Reading a nanobody interface, one replacement at a time

F102, an aromatic residue near the end of the target's last helix, is the landmark of this site. The target is a thioredoxin domain-containing protein from Hippea, and the binder is a nanobody (VHH) of 121 residues. Every structure and every outcome below is computed by a model that scores the interface; nothing here has been measured at the bench. Residues are numbered sequentially along each chain as shown.

Target sequence: MKELDSKEEFESFIQNKKPSIVVFSTHDCATCKPVKDKIASRFKDIDAANIYLDDVRELAGELSIFNVPVVCIYLEGKELYRFIRVFSLDKIEEKINRIMEFI
Starting nanobody: QVQLVESGGGLVQPGGSLRLSCAASGITSSIYPMGWYRQAPGKQRELVARSLGELTIVYADSVKGRFTISRDNDKSTVYLQMNSLKPEDTAVYYCNIYEFTSDGSGDEESWGQGTQVTVSS

This is the structural model for those sequences.
Amino acid sequence: MKELDSKEEFESFIQNKKPSIVVFSTHDCATCKPVKDKIASRFKDIDAANIYLDDVRELAGELSIFNVPVVCIYLEGKELYRFIRVFSLDKIEEKINRIMEFI
Amino acid sequence: QVQLVESGGGLVQPGGSLRLSCAASGITSSIYPMGWYRQAPGKQRELVARSLGELTIVYADSVKGRFTISRDNDKSTVYLQMNSLKPEDTAVYYCNIYEFTSDGSGDEESWGQGTQVTVSS
């Protein structure tokens, strides 16, 4: 899974005409690694990346992400979906598939 | 609730042109595909063109090279420029919008009432 280490890399990563997945985490987040591993395993054909918000605190504030992990789906630089508390990989896949119907 | 107002339909000779407009109000989503479908008498409604955003545009094969979709996001308006019109393009044209909801609770789809396009000599 790609690691994004700046706001500029994040902004470039999400600028695609196909959906992309960003996992928001912090270095001290014990539950974030299993989430990253599950996303990478399930969505091998989808661009997916992780960003550590404790390295990019400006972005955490701008996105209003105060607790991790958070998983978002982006298209053309914009957030389409945000998953905060309950991560159903089936629900994430359902939304990816729905987006693909419009492409 | 999203409301859609279509305009620009009418009667035109084969080879002619028309431009359809669809203005939307009440949009709450940051990304909302907008597009055009059509339905001829006795046929199923079919996609004509859809604009998801600036990068993604889809056309039906039967209209490629003749129709052009465009949008003005500041006005929440989508346009369909129809050139080289043929009798088989005769249909009611419907504007469509789809709204992605960021919390995943339920996306919403809305339709206009339709505008008639008739291509006849």

In the starting model, the binder's P33, R50, L52, Y98 and F100 all pack on the target's F102. Around that center, the binder's I31 lies against L75, K78 and L80, while its second loop (CDR2) runs along E76 and reaches K17 and I103. Its third loop (CDR3) meets Y81, R82 and R98. The site is thus a greasy patch bordered by charges of both signs. Each round replaces one or two binder residues in the parent, which is the best design so far.

1. Problem: R50 is a long, positively charged residue in the binder's CDR2. What follows from R50N, which puts a short, neutral amide there? Solution: R50N is expected to hurt, and the parent stays as it was. Arginine's side chain hydrogen-bonds to the backbone of the target's E101 and packs on F102. Asparagine bonds to the backbone of F102 instead, but no longer packs on the ring. Binder residues E54 and L55 also lose their backbone hydrogen bonds to E76, and new contacts from G104 and D107 to K95 don't make up for it in the ranking. A likely reason is that asparagine is too short to offer both the polar contact and the packing.

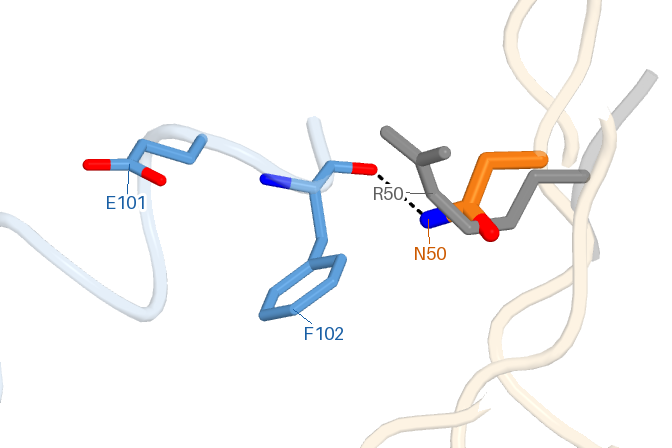
Close-up of R50N with the target's E101 and F102; the old side chain is gray, the new one orange and the target's residues blue. The close-ups each come from a single predicted structure, whose polar contacts are dashed; the discussion ignores those that don't recur across predictions.

2. Problem: E54 sits further along CDR2. Does E54D, which keeps the negative charge but shortens the side chain, change the design's prospects? Solution: Hardly at all, by the model, so the parent is kept. The backbone of E54 hydrogen-bonds to the target's E76, and D54 has no lasting contact of its own. L52 also comes away from F102. Against that, G104 gains a backbone hydrogen bond to K95, and D107 forms a salt bridge with the same lysine. Perhaps these gains and losses roughly cancel.

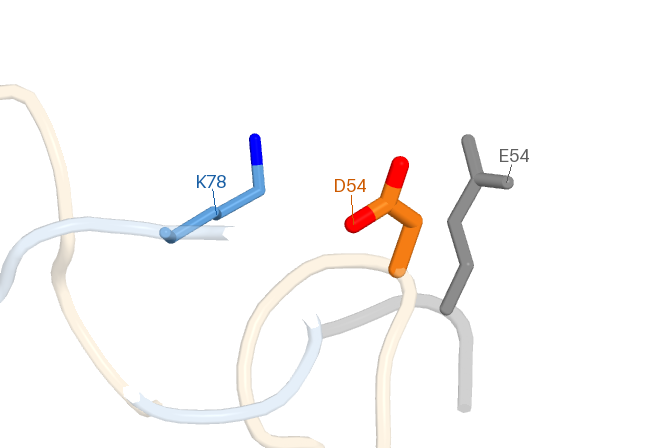
Close-up of E54D with the target's K78, the old binder laid onto the new pose.

3. Problem: L52 is an aliphatic residue in the middle of CDR2. How does the design respond to L52V, a smaller side chain that branches closer to the backbone? Solution: L52V is more likely to bind, by the model, and becomes part of the parent. Leucine packs on the target's F102; valine does so too and also touches I103. Elsewhere, G104 gains a backbone hydrogen bond to K95, while T56 loses its side-chain hydrogen bond to E76. One inference is that the smaller valine suits this apolar spot, where it meets two hydrophobic residues rather than one.

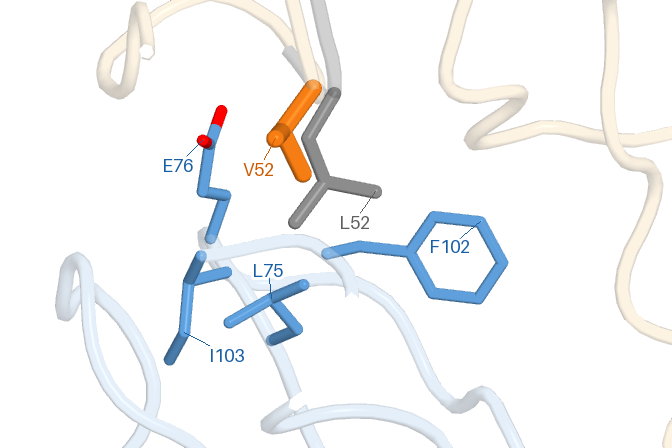
Close-up of L52V with the target's L75, E76, F102 and I103.

4. Problem: S102 lies in CDR3. What does S102T do, adding one methyl group while keeping the hydroxyl? Solution: The model sees no real difference, and the parent is unchanged. S102 pairs with the target's R82, backbone to backbone. T102 gives up that pairing and rests against E79 and L80 instead, and G104 loses its backbone hydrogen bond to K95. The extra methyl plausibly buys some packing at the cost of hydrogen bonds, leaving the prediction about level.

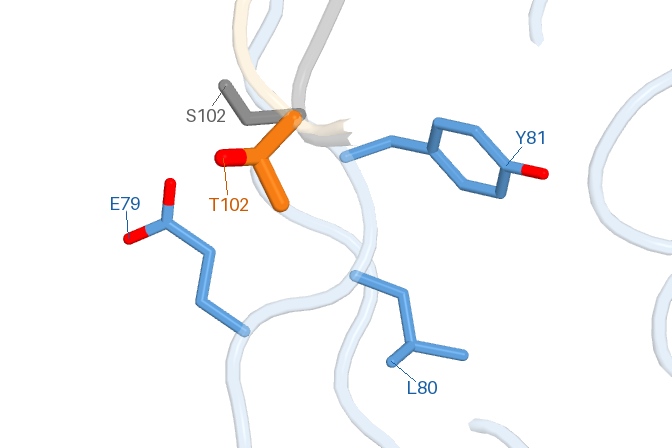
Close-up of S102T with the target's E79, L80 and Y81.

5. Problem: I31 is in CDR1 and E108 is late in CDR3. What happens with I31A + E108K, which trims one side chain and reverses the charge of the other? Solution: The pair is expected to help, and both replacements carry forward. This is surprising from the contacts alone. I31 packs on the target's L75, K78 and L80, whereas A31 only grazes K78 and L80. Neither E108 nor K108 holds a steady contact with the target. The one gain is T56's side-chain hydrogen bond to E76, which returns. The contacts don't explain the result, and the two replacements are never tested apart.

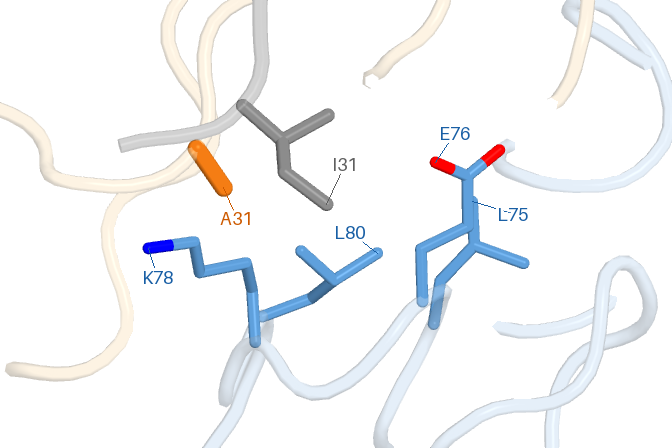
Close-up of I31A with the target's L75, E76, K78 and L80.

6. Problem: P33, in CDR1, is a rigid ring. Does P33V, with a branched aliphatic side chain, serve the design better or worse? Solution: P33V is more likely to bind, by the model, and V33 enters the parent. Proline and valine both pack on the target's F102, so the local contact is the same in kind. The only other change is a loss, as F100 lets go of I99. Nothing in these contacts accounts for the gain, though valine clearly keeps the apolar character that F102 meets here.

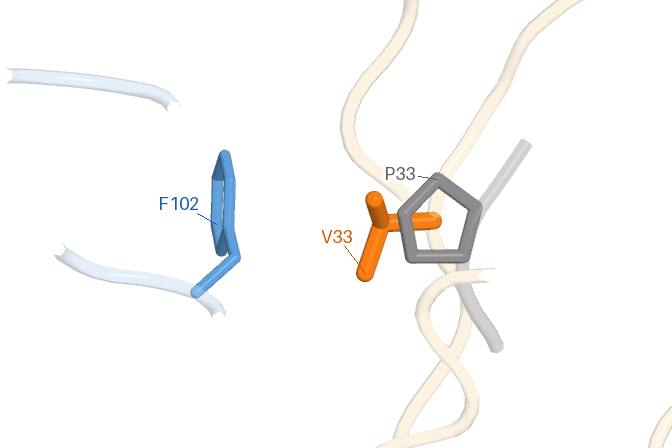
Close-up of P33V with the target's F102.

7. Problem: The parent now has V33 in CDR1 and still has E54 in CDR2. What comes of V33I + E54R, one a slightly larger aliphatic, the other a swap of negative charge for positive? Solution: Together they are expected to help, and both join the parent. I33 still packs on the target's F102, and the backbone of R54 keeps the hydrogen bond to E76 that E54 made. Two contacts disappear: V52 with I103, and F100 with F102. Isoleucine may simply offer F102 more apolar surface, but the pair leaves open which replacement matters.

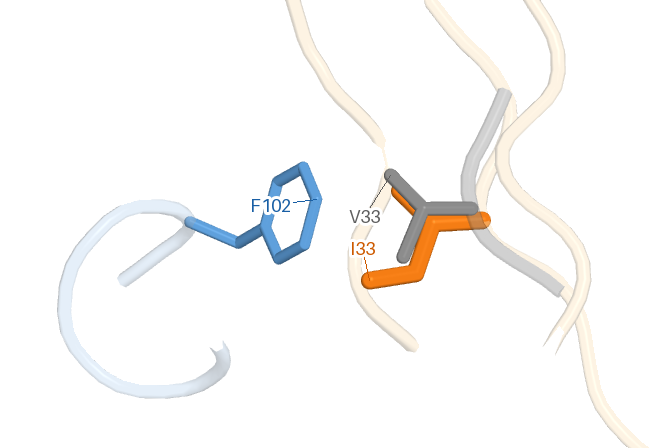
Close-up of V33I with the target's F102.

8. Problem: I33 is the new CDR1 residue, and L55 is an aliphatic in CDR2. Can the design take I33A + L55H, a smaller side chain and a more polar one? Solution: It is less likely to bind, by the model, so the parent stands. A33 still touches the target's F102. H55 keeps its backbone hydrogen bond to E76 and its packing on K17, but no longer packs on E76. New contacts appear from V52 to L75, Y98 to R98 and F100 to F102, while D103 and G104 lose backbone hydrogen bonds to K91 and K95. Both replacements reduce greasy surface, which may be the cause, though their shares can't be told apart.

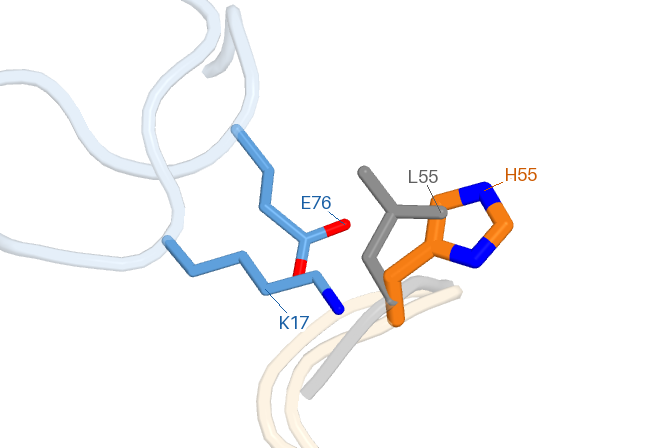
Close-up of L55H with the target's K17 and E76.

9. Problem: R54 is the long, charged residue now in CDR2. How much rests on it, if R54G removes the side chain altogether? Solution: Very little, it seems: the model ranks the two designs about equal, and the parent keeps its arginine. The backbone hydrogen bond from R54 to the target's E76 goes, leaving G54 only lightly in touch with that residue. L55 also loses its packing on K17, while V52 regains I103. Since the arginine's listed contact comes from its backbone, its side chain may contribute little.

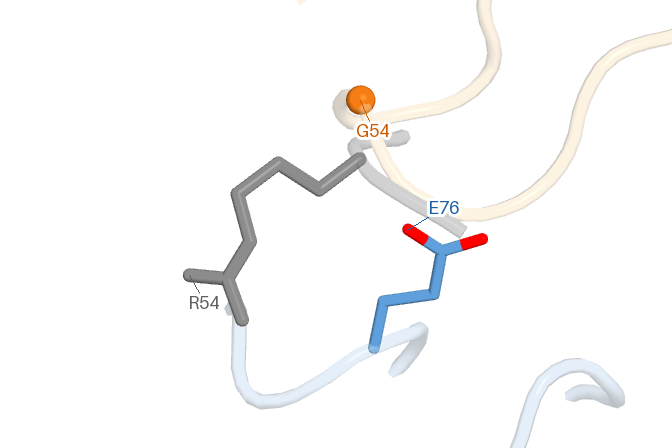
Close-up of R54G with the target's E76.

10. Problem: Y98 is an aromatic residue in CDR3. What does Y98E bring, trading the ring for a negative charge close to the target's R98? Solution: Y98E is expected to hurt badly, and the parent is kept. The tyrosine packs on R98 and F102. The glutamate does form a salt bridge with R98 and still touches F102, and V52 and F100 each gain a contact. Yet D103 and G104 lose their backbone hydrogen bonds to K91 and K95. The inference is that one well-matched charge doesn't replace a broad aromatic ring here.

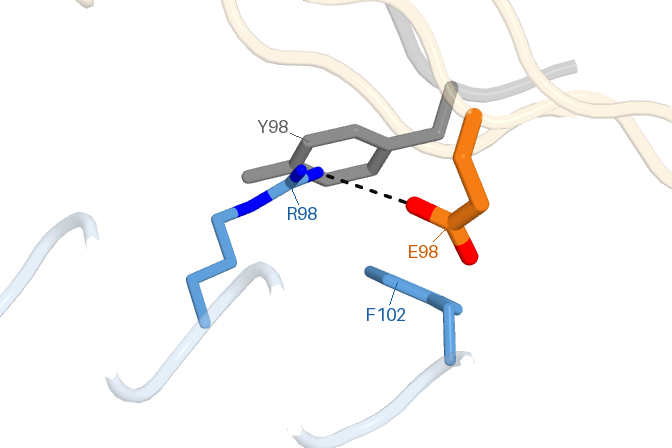
Close-up of Y98E with the target's R98 and F102.

11. Problem: Y98 and F100 are the two aromatics of CDR3. What becomes of the loop under Y98K + F100P, which removes both rings? Solution: The design is far less likely to bind, by the model, and the parent remains. Y98 packs on the target's R98 and F102, and F100 on L80 and Y81. For K98 and P100 the model can't settle on a reliable placement, so no new contacts can be read. Losing two aromatic surfaces at once is a reasonable explanation, but the blame can't be divided between them.

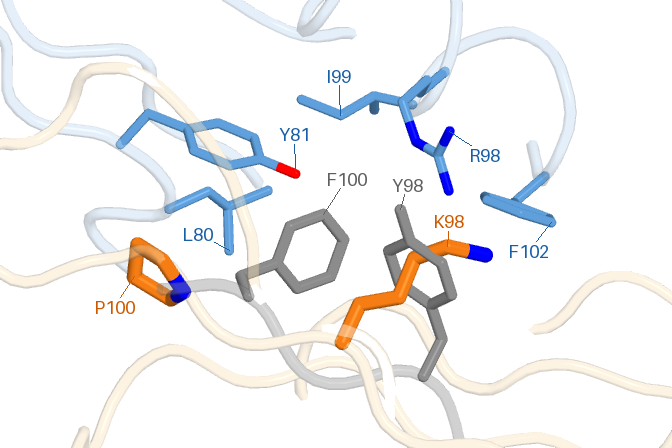
Close-up of Y98K and F100P with the target's L80, Y81, R98, I99 and F102.

12. Problem: L55 is in CDR2 and D107 in CDR3. What is the effect of L55E + D107N, which adds a negative charge at one place and removes one at the other? Solution: The pair is expected to hurt a great deal, so neither is adopted. E55 keeps the packing on the target's K17 and the backbone hydrogen bond to E76, but not the packing on E76. N107 keeps a hydrogen bond to Y81 but loses its packing there and the salt bridge with K95. D103 and G104 also lose their backbone bonds, despite gains at F100 and S102. Charge is the likely theme: E55 brings a negative charge near E76, and N107 has none to offer K95.

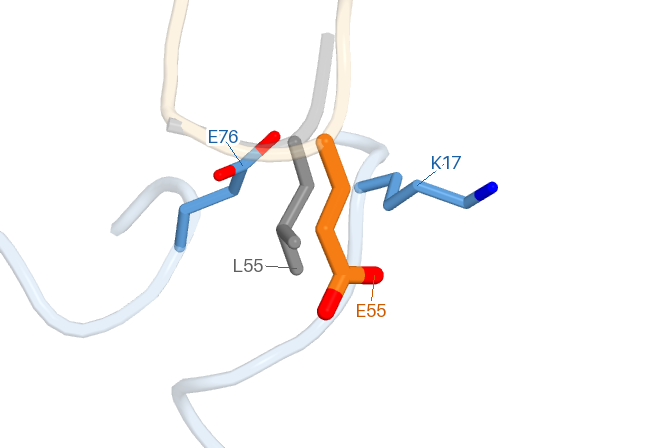
Close-up of L55E with the target's K17 and E76.

13. Problem: L55 and F100 come up together. Does the design tolerate L55I + F100V, which keeps both positions hydrophobic? Solution: Not well: it is less likely to bind, by the model, and the parent stays. The contact partners are identical before and after. I55 still packs on the target's K17 and E76 with its backbone bond to E76, and V100 still packs on L80 and Y81. Valine is smaller than phenylalanine and has no ring, so it may cover those partners less fully, but the pair doesn't prove it.

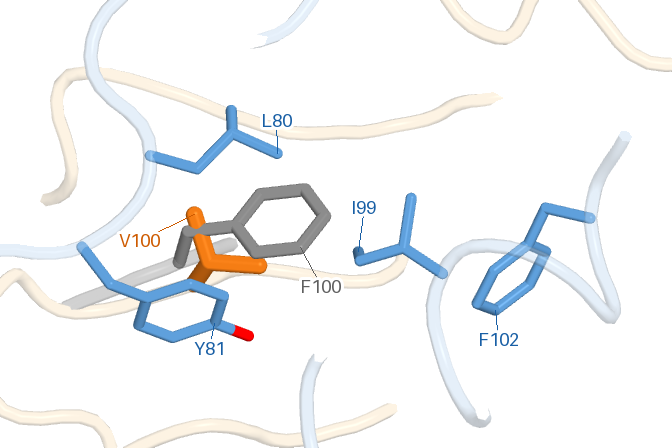
Close-up of F100V with the target's L80, Y81, I99 and F102.

14. Problem: What if the aromatic moves from one loop to the other, with L55Y + Y98L? Solution: This exchange is expected to hurt badly, and the parent is retained. Y55 holds every contact L55 made with the target's K17 and E76. L98 still packs on F102 but loses R98. I33 and V52 both come off F102, and D103 loses its backbone hydrogen bond to K91. Leucine lacks the flat aromatic face that tyrosine can offer R98, a plausible reason, although Y55 can't be cleared.

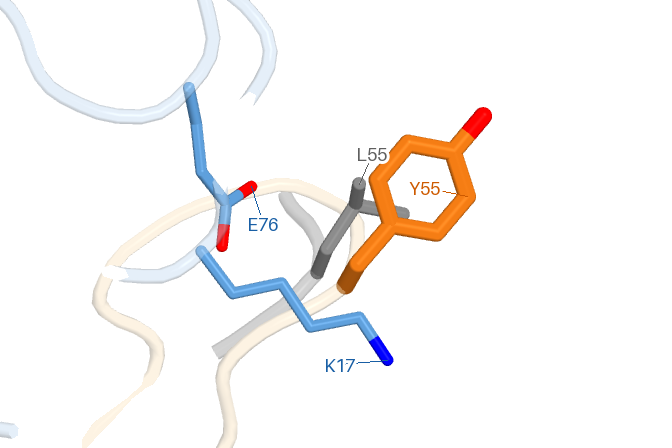
Close-up of L55Y with the target's K17 and E76.

15. Problem: R50 and T56 are both in CDR2. What follows from R50M + T56E, an uncharged chain in place of arginine and an acid in place of threonine? Solution: The design is much less likely to bind, by the model, and the parent is unchanged. M50 still packs on the target's F102 but loses arginine's side-chain hydrogen bond to the backbone of that residue. E56 keeps its backbone bond to E76 and its packing on I103, but not the side-chain bond to E76. A new salt bridge between the binder's E109 and R98 doesn't rescue the ranking. Both replacements give up a polar contact, which may explain the drop without saying which counts more.

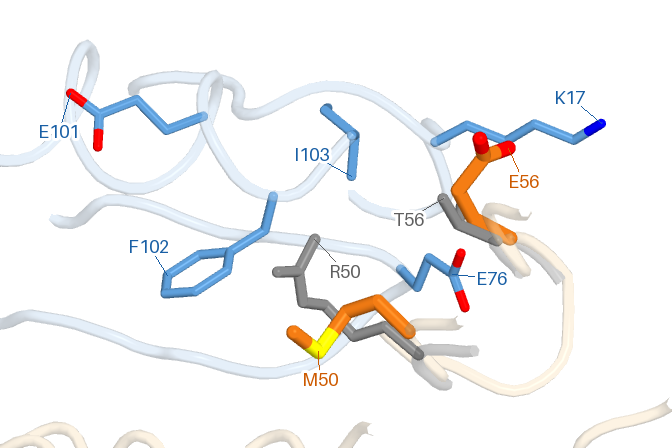
Close-up of R50M and T56E with the target's K17, E76, E101, F102 and I103.

16. Problem: G53 in CDR2 and G104 in CDR3 are both glycines. Is there room for G53P + G104E, a rigid ring and a charged chain? Solution: The pair is expected to hurt, and the parent stands. P53 gains packing on the target's L75 and E76, and R54 picks up side-chain hydrogen bonds to Q15 and the backbone of E76. In CDR3, however, E104 loses the backbone bond to K95, and S102, D103 and D107 lose their contacts with R82, K91 and K95. Glycine's lack of a side chain may matter to how CDR3 sits, but the two replacements aren't separated.

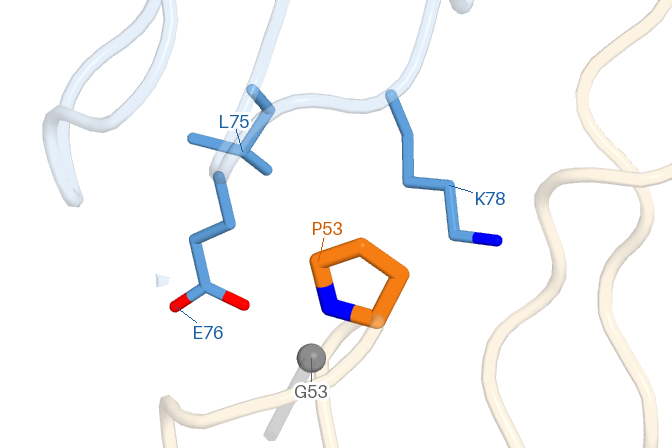
Close-up of G53P with the target's L75, E76 and K78.

The best design overall is therefore the parent set in round 7, which carries I31A, P33I, L52V, E54R and E108K. It is far more likely to bind than the starting nanobody, by the model.

Best design: QVQLVESGGGLVQPGGSLRLSCAASGITSSAYIMGWYRQAPGKQRELVARSVGRLTIVYADSVKGRFTISRDNDKSTVYLQMNSLKPEDTAVYYCNIYEFTSDGSGDKESWGQGTQVTVSS

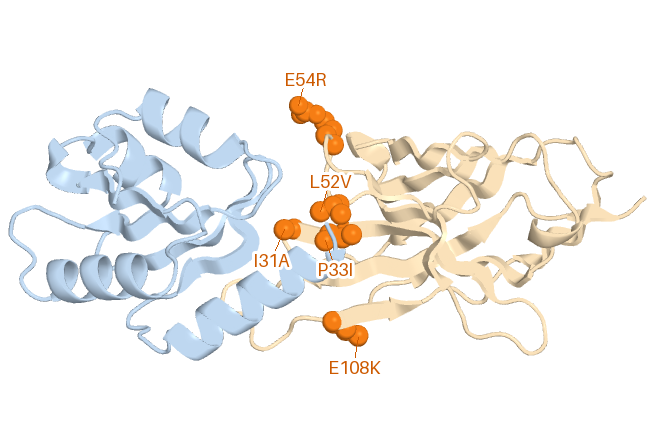
The whole final complex, with the target pale blue, the binder pale orange and the side chains that differ from the start shown as orange spheres.

What does this target want from a binder? The predictions favor apolar side chains around F102: a branched aliphatic at binder position 33, and valine rather than leucine at 52. They favor arginine at 50, which joins a hydrogen bond to packing; asparagine alone does worse, and methionine fails in a pair. Tyrosine at 98 looks central, since glutamate alone is strongly disfavored, and lysine and leucine fare badly in pairs. Phenylalanine at 100 and leucine at 55 also look worth keeping, though their replacements were only tried in company. The same doubt covers threonine at 56, glycine at 104 and aspartate at 107, whose negative charge faces K95. Positions 54 and 102 seem forgiving. The things to avoid are trading the aromatic at 98 for a charge, and, more tentatively, placing new acids beside E76. A longer list of contacts is no guarantee either: some of the favored replacements lost contacts, and some of the disfavored ones gained them.